The target is ribosome-binding factor A from Terriglobia, possibly a single domain of it.

Target sequence: MIVPIAATKLPQINAVITEVVTELSPDVVHIRYDIAHDWSGDLAIFFRVLLSDEAGNSRLQDVTTKLVRRLEERLDFPEMGLFAYYNFRSVSEQAVLQEKSWA

Starting nanobody, numbered sequentially along the chain: QVQLQESGGGLVQAGGSLRLSCAASAAGFVVLNMGWYRQAPGKERAAAAAAFLAGSTAAADSVKGRFTISRDNAKNTVYLQMNSLKPEDTAVYYCAANVVGRGSDLYWGQGTQVTVSS

Structure prediction before any mutation:
Amino acid sequence: MIVPIAATKLPQINAVITEVVTELSPDVVHIRYDIAHDWSGDLAIFFRVLLSDEAGNSRLQDVTTKLVRRLEERLDFPEMGLFAYYNFRSVSEQAVLQEKSWA
Amino acid sequence: QVQLQESGGGLVQAGGSLRLSCAASAAGFVVLNMGWYRQAPGKERAAAAAAFLAGSTAAADSVKGRFTISRDNAKNTVYLQMNSLKPEDTAVYYCAANVVGRGSDLYWGQGTQVTVSS
């Protein structure tokens, strides 16, 4: 059975996520993700990032840029065969929308 | 408002070179990953190359060694240097960007035609 290279990297991805969330606390509350094919058929990682209301309201550009740079500096997505997509939501937005994949 | 503007396409003989540019205008938004996709006649749109915000790049196997993507983060601009062009590289080339802000997380340019004659 051939296992995609991205599947062998899940422990590394999870460890880096834990590090980055800790470093950017309390602005980044948690990060969830799925690995799936994107609309063009390429394998991708889809990040769902929950931000504090303060980060989302007043520091969105700074926090998101910082987060993405730290993830991409520590995770070589091209080597893993992945594109990467990022979606962001504040705690208050999630409280209204209540989508389980963001919990 | 987010807009992507491609330029640099055209007609070129096999073995030749072209350089594509794509500038993202995204005031009030953060431009994350950018890339180039292509759609040949009768085929699905497929990834050609991607430039990540932190500087790493990827290219499809069919173009590795011939196409080089580079990025200027200060200008939110990505470039595709295409060398040793082949007739099978004939396609509409689209720029795409993952942009954070309000609305959709992926934006597309209108495309630029590249035609490689034998």

None of these binders has been made or assayed, and all structures and effects on binding are predictions.

## Mutant 1: L32W

The binder's L32, in CDR1, rests against the target's V68 and Y86. With tryptophan there, the nanobody is far less likely to bind, by the model, and cannot be placed reliably on the target. The indole is probably too bulky for a space that accommodates leucine. The starting design remains the parent.

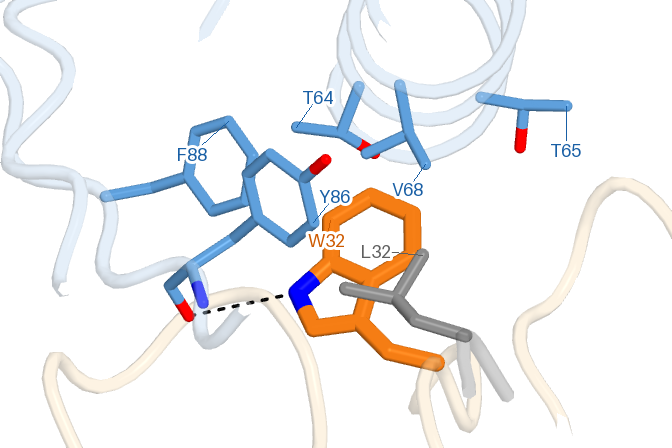
L32W near target T64, T65, V68, Y86 and F88, with the old side chain gray, the new one orange and target residues blue. Each close-up shows one of several predicted models, with close polar atoms joined by dashes; the discussion ignores those that don't recur across predictions.

## Mutant 2: V30I and T57N

In the binder, V30 (CDR1) touches the target's Q61, while T57 (CDR2) only grazes the target's P78. Swapping both brings a large predicted loss. No dependable complex emerges, so there are no contacts to show which swap is responsible.

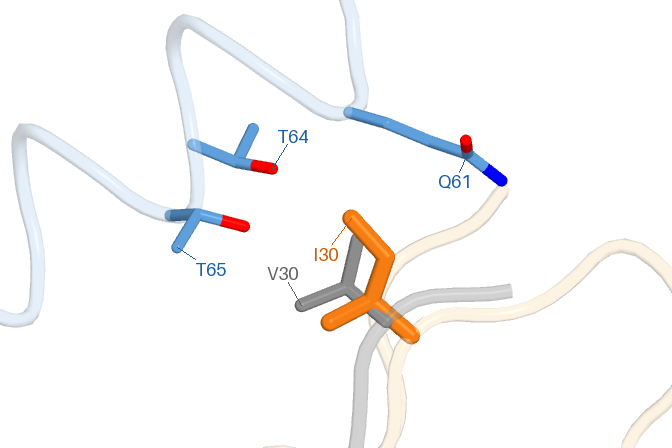
V30I with target Q61, T64 and T65.

## Mutant 3: L32R

Arginine replaces the binder leucine that lies against target V68 and Y86. The mutant is predicted to bind much worse, and its position on the target is uncertain. A long, charged side chain likely fits poorly between these hydrophobic neighbors.

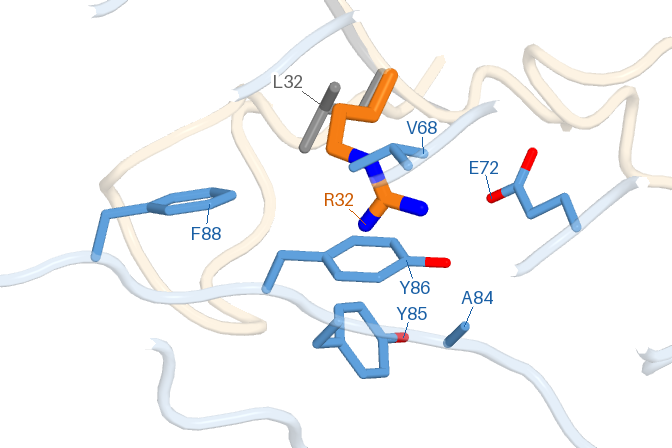
L32R laid onto the parent's pose, with target V68, E72, A84, Y85, Y86 and F88.

## Mutant 4: L32Y

The same binder leucine, beside target V68 and Y86, becomes tyrosine. This too is a large predicted loss, without a credible binding mode. Tryptophan, arginine and tyrosine differ in chemistry but are all larger than leucine, which suggests that size is the limit.

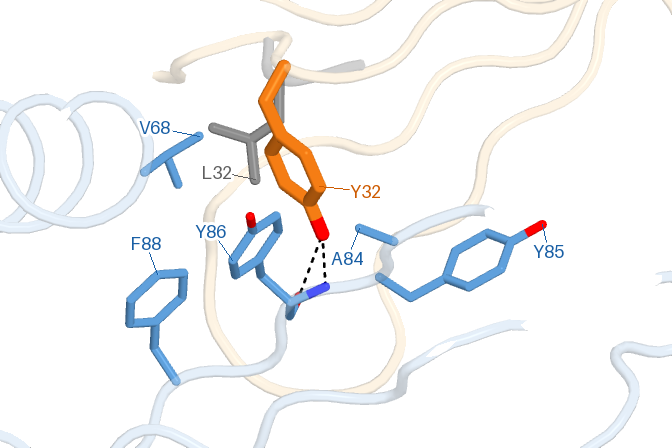
L32Y with target V68, A84, Y85, Y86 and F88.

## Mutant 5: F29Y and A58M

The binder's F29 (CDR1) brushes target Q61, and its A58 (CDR2) touches target P78. With both swaps, the nanobody is predicted to bind much more tightly, and it becomes the parent.

Y29 stays at the margin, whereas M58 extends across target P78, G81, L82 and F83. The binder's L32 also reaches target F88, and its V100 reaches target L60. Methionine plausibly covers a hydrophobic patch that alanine leaves open, though this mutant cannot separate the two swaps.

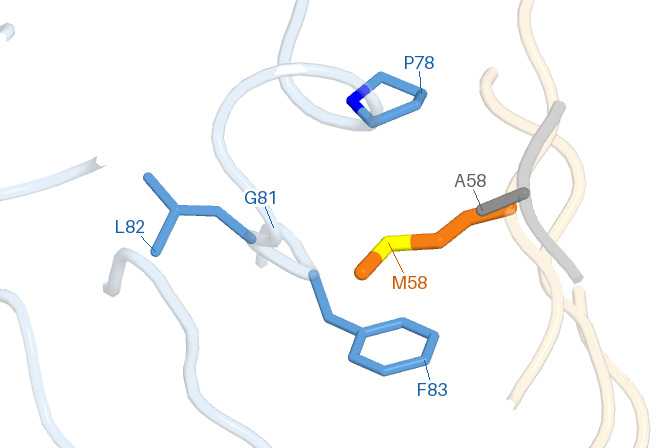
A58M with target P78, G81, L82 and F83.

## Mutant 6: M58F

Phenylalanine replaces the parent's M58, which spans target P78, G81, L82 and F83. Predicted binding is much weaker. The ring keeps P78 and F83 but misses G81 and L82, and other contacts shift, including the loss of a hydrogen bond from binder Y37 to target Y85. A rigid ring seems unable to follow this surface as methionine does.

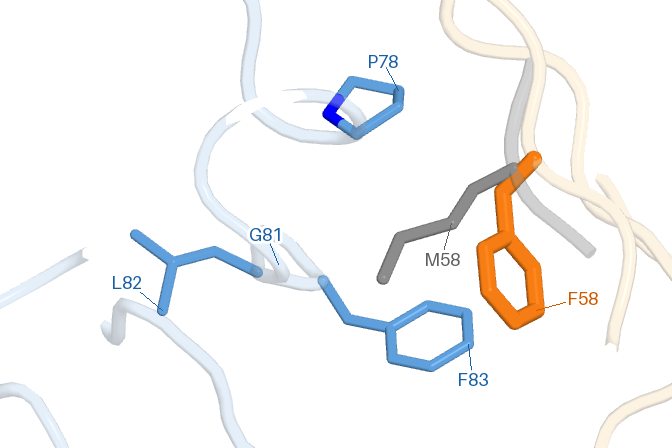
M58F with target P78, G81, L82 and F83.

## Mutant 7: M58R

Here the binder's M58, lying along target P78 and G81 through F83, becomes arginine. The model makes this mutant far less likely to bind. R58 retains P78, G81 and F83 and hydrogen-bonds to the G81 backbone, but loses L82. Flexibility alone is apparently not enough, and the new bond may not repay the cost of putting a charge on a nonpolar patch.

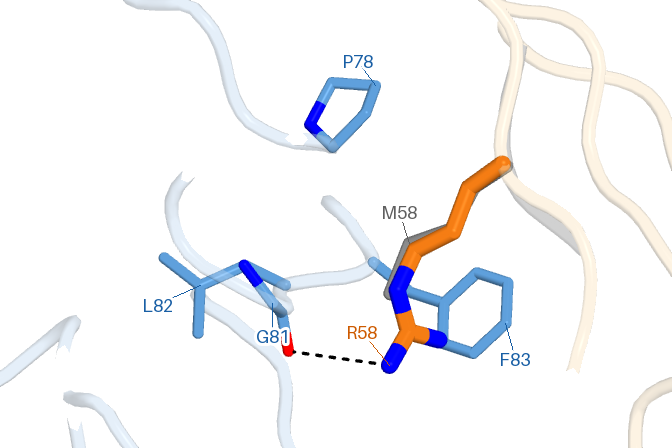
M58R with target P78, G81, L82 and F83.

## Mutant 8: N98V

The parent's N98, in CDR3, hydrogen-bonds to the backbone of target Y86. Valine in its place gives a large predicted loss. V98 touches target Y85, but its side chain cannot form hydrogen bonds, and the bond from binder N33 to target E72 also disappears. Binder R102 gains a salt bridge to target E93, and binder S104 a backbone hydrogen bond with target N87, but these do not compensate. The target's strand probably needs a polar partner here.

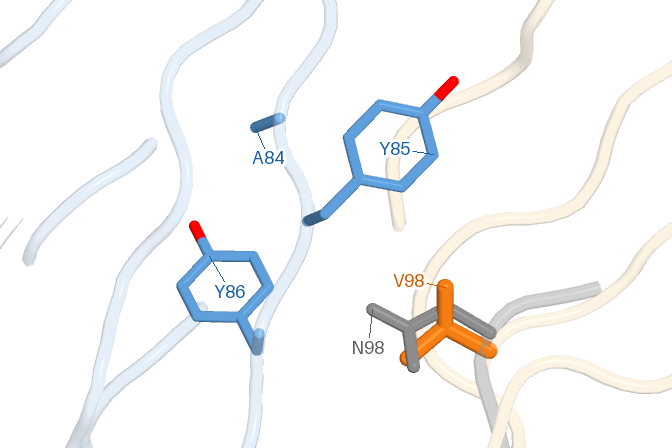
N98V with target A84, Y85 and Y86.

## Mutant 9: A54R

The binder's A54, in CDR2, sits against target E72 and hydrogen-bonds to it through its own backbone. The arginine mutant is predicted to bind much worse, and the model finds no trustworthy placement for it. Although arginine could pair with glutamate, its bulk may disrupt the close approach that the backbone bond requires.

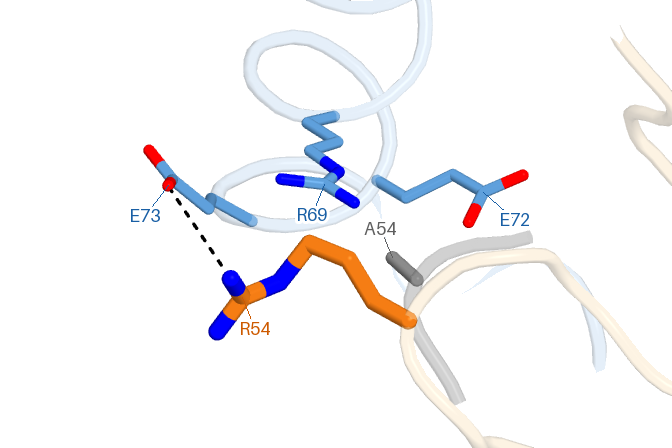
A54R with target R69, E72 and E73.

## Mutant 10: Y29W and L106Y

The parent's Y29 skims target Q61, and its L106 (CDR3) leans on target W39. Together, the swaps leave predicted binding about the same, and the parent stays. W29 remains peripheral. Y106 gives up W39 for target Y85 and hydrogen-bonds to the backbone of target Y86, while binder N98 loses its own bond there. The result may be an even trade of contacts.

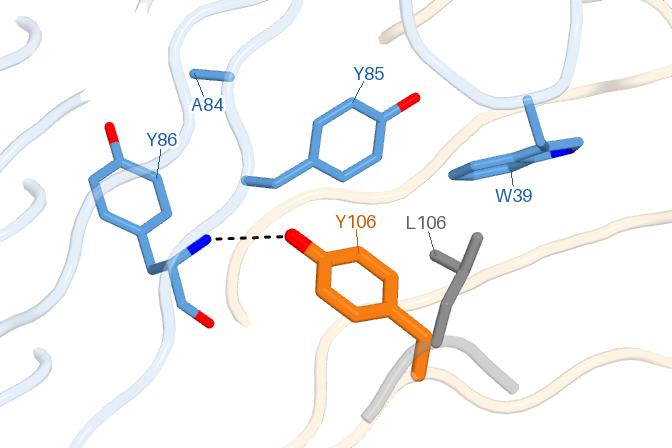
L106Y with target W39, A84, Y85 and Y86.

## Mutant 11: Y29N

The binder's Y29, in only glancing contact with target Q61, shrinks to asparagine. Predicted binding is essentially unchanged, and the swap is not kept. N29 is just as marginal. Since the ring appears dispensable, the gain in mutant 5 more likely comes from A58M.

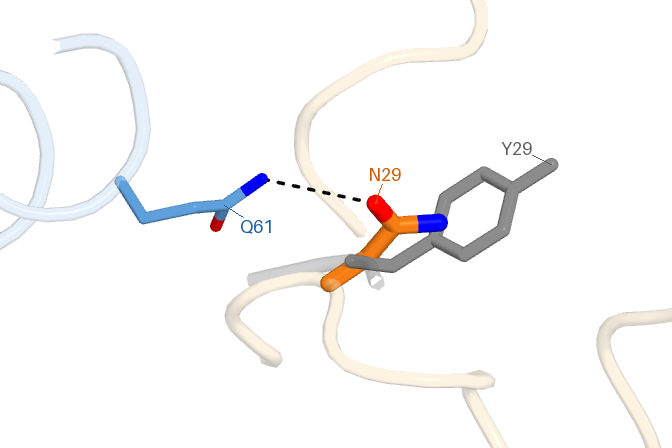
Y29N with target Q61.

## Mutant 12: V30E

Glutamate replaces the binder's V30, which rests on target Q61. The mutant is predicted to bind far more weakly. E30 still touches Q61, so the contacts do not explain the drop. One possibility is the cost of partly burying a charge with no positive partner.

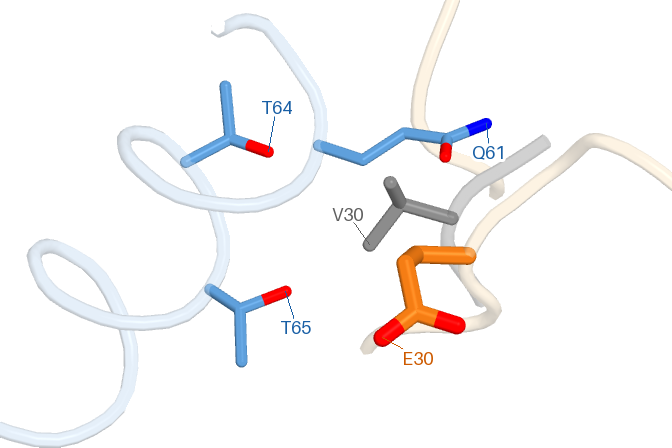
V30E with target Q61, T64 and T65.

## Mutant 13: L32Y and F52T

In the parent, L32 contacts target V68, Y86 and F88, and F52 (CDR2) covers target E72, F77 and P78. The double mutant is much less likely to bind, by the model, and has no reliable docked structure. Threonine would cover less surface than phenylalanine, but L32Y alone causes a large predicted loss in the starting design, so the effect of F52T is unresolved.

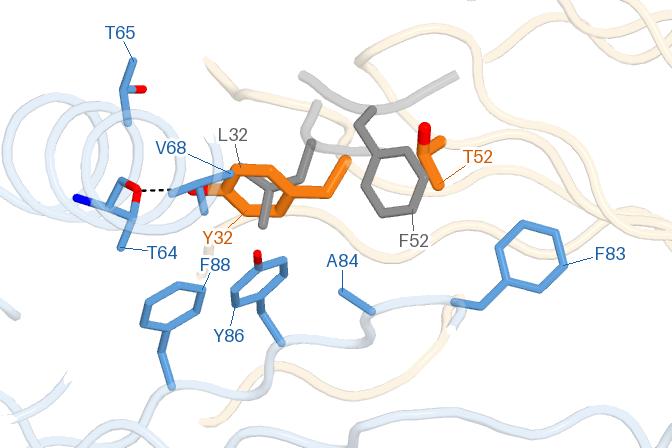
L32Y and F52T, with target T64, T65, V68, F83, A84, Y86 and F88.

## Mutant 14: L53I

The parent's L53, in CDR2, lies along T65, V68 and R69 of a target helix, with its backbone hydrogen-bonded to target E72. Its isomer isoleucine brings a large predicted loss. I53 makes backbone hydrogen bonds to R69 and E72, but its packing shrinks to V68. Branching closer to the backbone probably denies it leucine's reach along the helix.

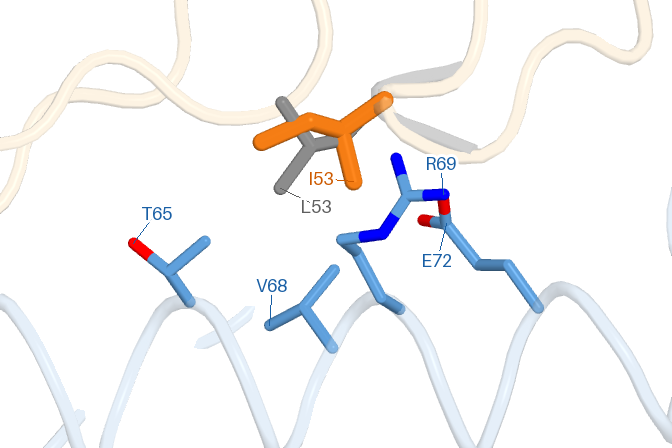
L53I with target T65, V68, R69 and E72.

## Mutant 15: G28P and F52Y

The parent's G28 (CDR1) lies just within reach of target Q61, and its F52 sits against target E72, F77 and P78. This mutant is predicted to bind worse. P28 makes a backbone hydrogen bond to Q61, while Y52 keeps the ring's contacts and adds a hydrogen bond to the backbone of target L82. These contacts do not account for the loss, which could reflect a stiffened loop or a buried hydroxyl.

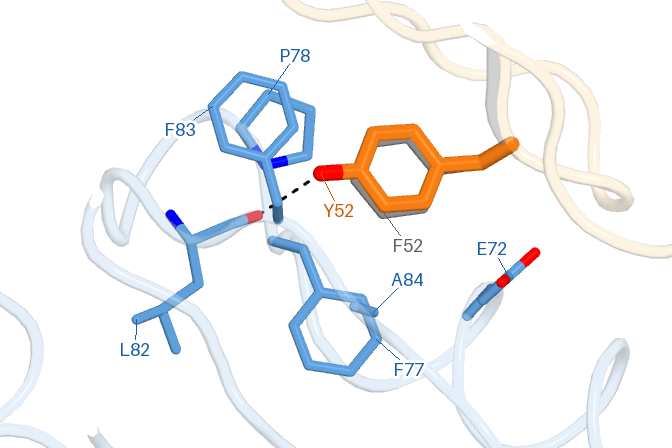
F52Y with target E72, F77, P78, L82, F83 and A84.

## Mutant 16: V30I and L106R

The parent's V30 touches target Q61, and its L106 touches target W39. With the two swaps, predicted binding is much worse. I30 adds target T65, R106 adds target Y85, and binder R102 forms a salt bridge with target E93, but binder N33 loses its hydrogen bond to target E72. That bond also disappears in mutant 8 and may matter more than the additions. V30I features in mutant 2 as well, but is never tried alone.

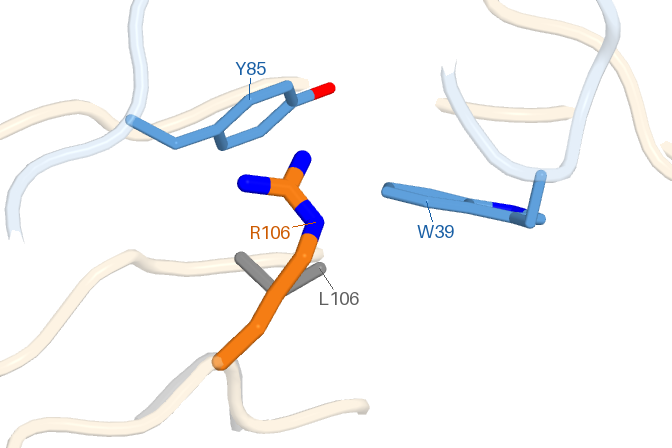
L106R with target W39 and Y85.

## Mutant 17: N98Q

The binder's N98, hydrogen-bonded to the backbone of target Y86, is lengthened to glutamine. The mutant is predicted to bind better and becomes the parent. Q98 keeps that bond, adds one to the backbone of target A84 and lies against target Y85. Binder R45 picks up target W39, while the contacts of binder L32 with target F88 and binder Y37 with target Y85 drop out. The extra methylene likely lets the amide engage more of the strand.

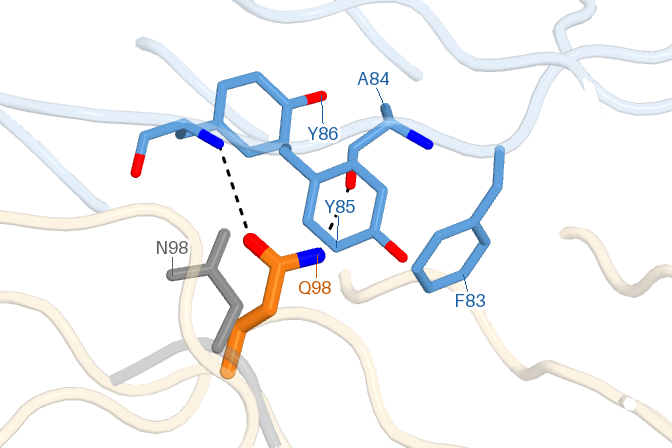
N98Q with target F83, A84, Y85 and Y86.

## The resulting design

The best design carries F29Y, A58M and N98Q. It has a confidently modelled interface and is predicted to bind much more tightly than the starting nanobody.

Final sequence: QVQLQESGGGLVQAGGSLRLSCAASAAGYVVLNMGWYRQAPGKERAAAAAAFLAGSTMAADSVKGRFTISRDNAKNTVYLQMNSLKPEDTAVYYCAAQVVGRGSDLYWGQGTQVTVSS

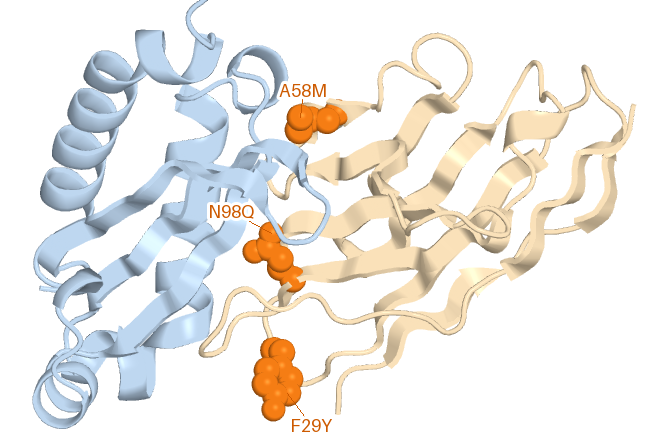
The final complex, with the target pale blue, the binder pale orange and side chains that differ from the start as orange spheres.

## What this target wants

The predictions favor closely fitted hydrophobic side chains combined with hydrogen bonds to the target's backbone. At binder position 58, they favor flexible, uncharged methionine across target P78, G81, L82 and F83. At 98, they favor an amide facing the A84 to Y86 strand, glutamine more than asparagine. Leucine suits binder position 32, against target V68 and Y86, and position 53, along the target helix.

Target E72 is held by the binder's N33 side chain and the backbones of L53 and A54, an arrangement that appears worth preserving along with the neighboring binder F52. Binder Y37, R45, L106 and W108 surround target W39, though none is varied alone. Binder position 29 seems tolerant.

The predictions argue against larger residues at binder position 32, arginine at 54 or 58, phenylalanine at 58, glutamate at 30, isoleucine at 53 and valine at 98. An added hydrogen bond or salt bridge does not by itself bring a predicted gain, especially when existing contacts are given up.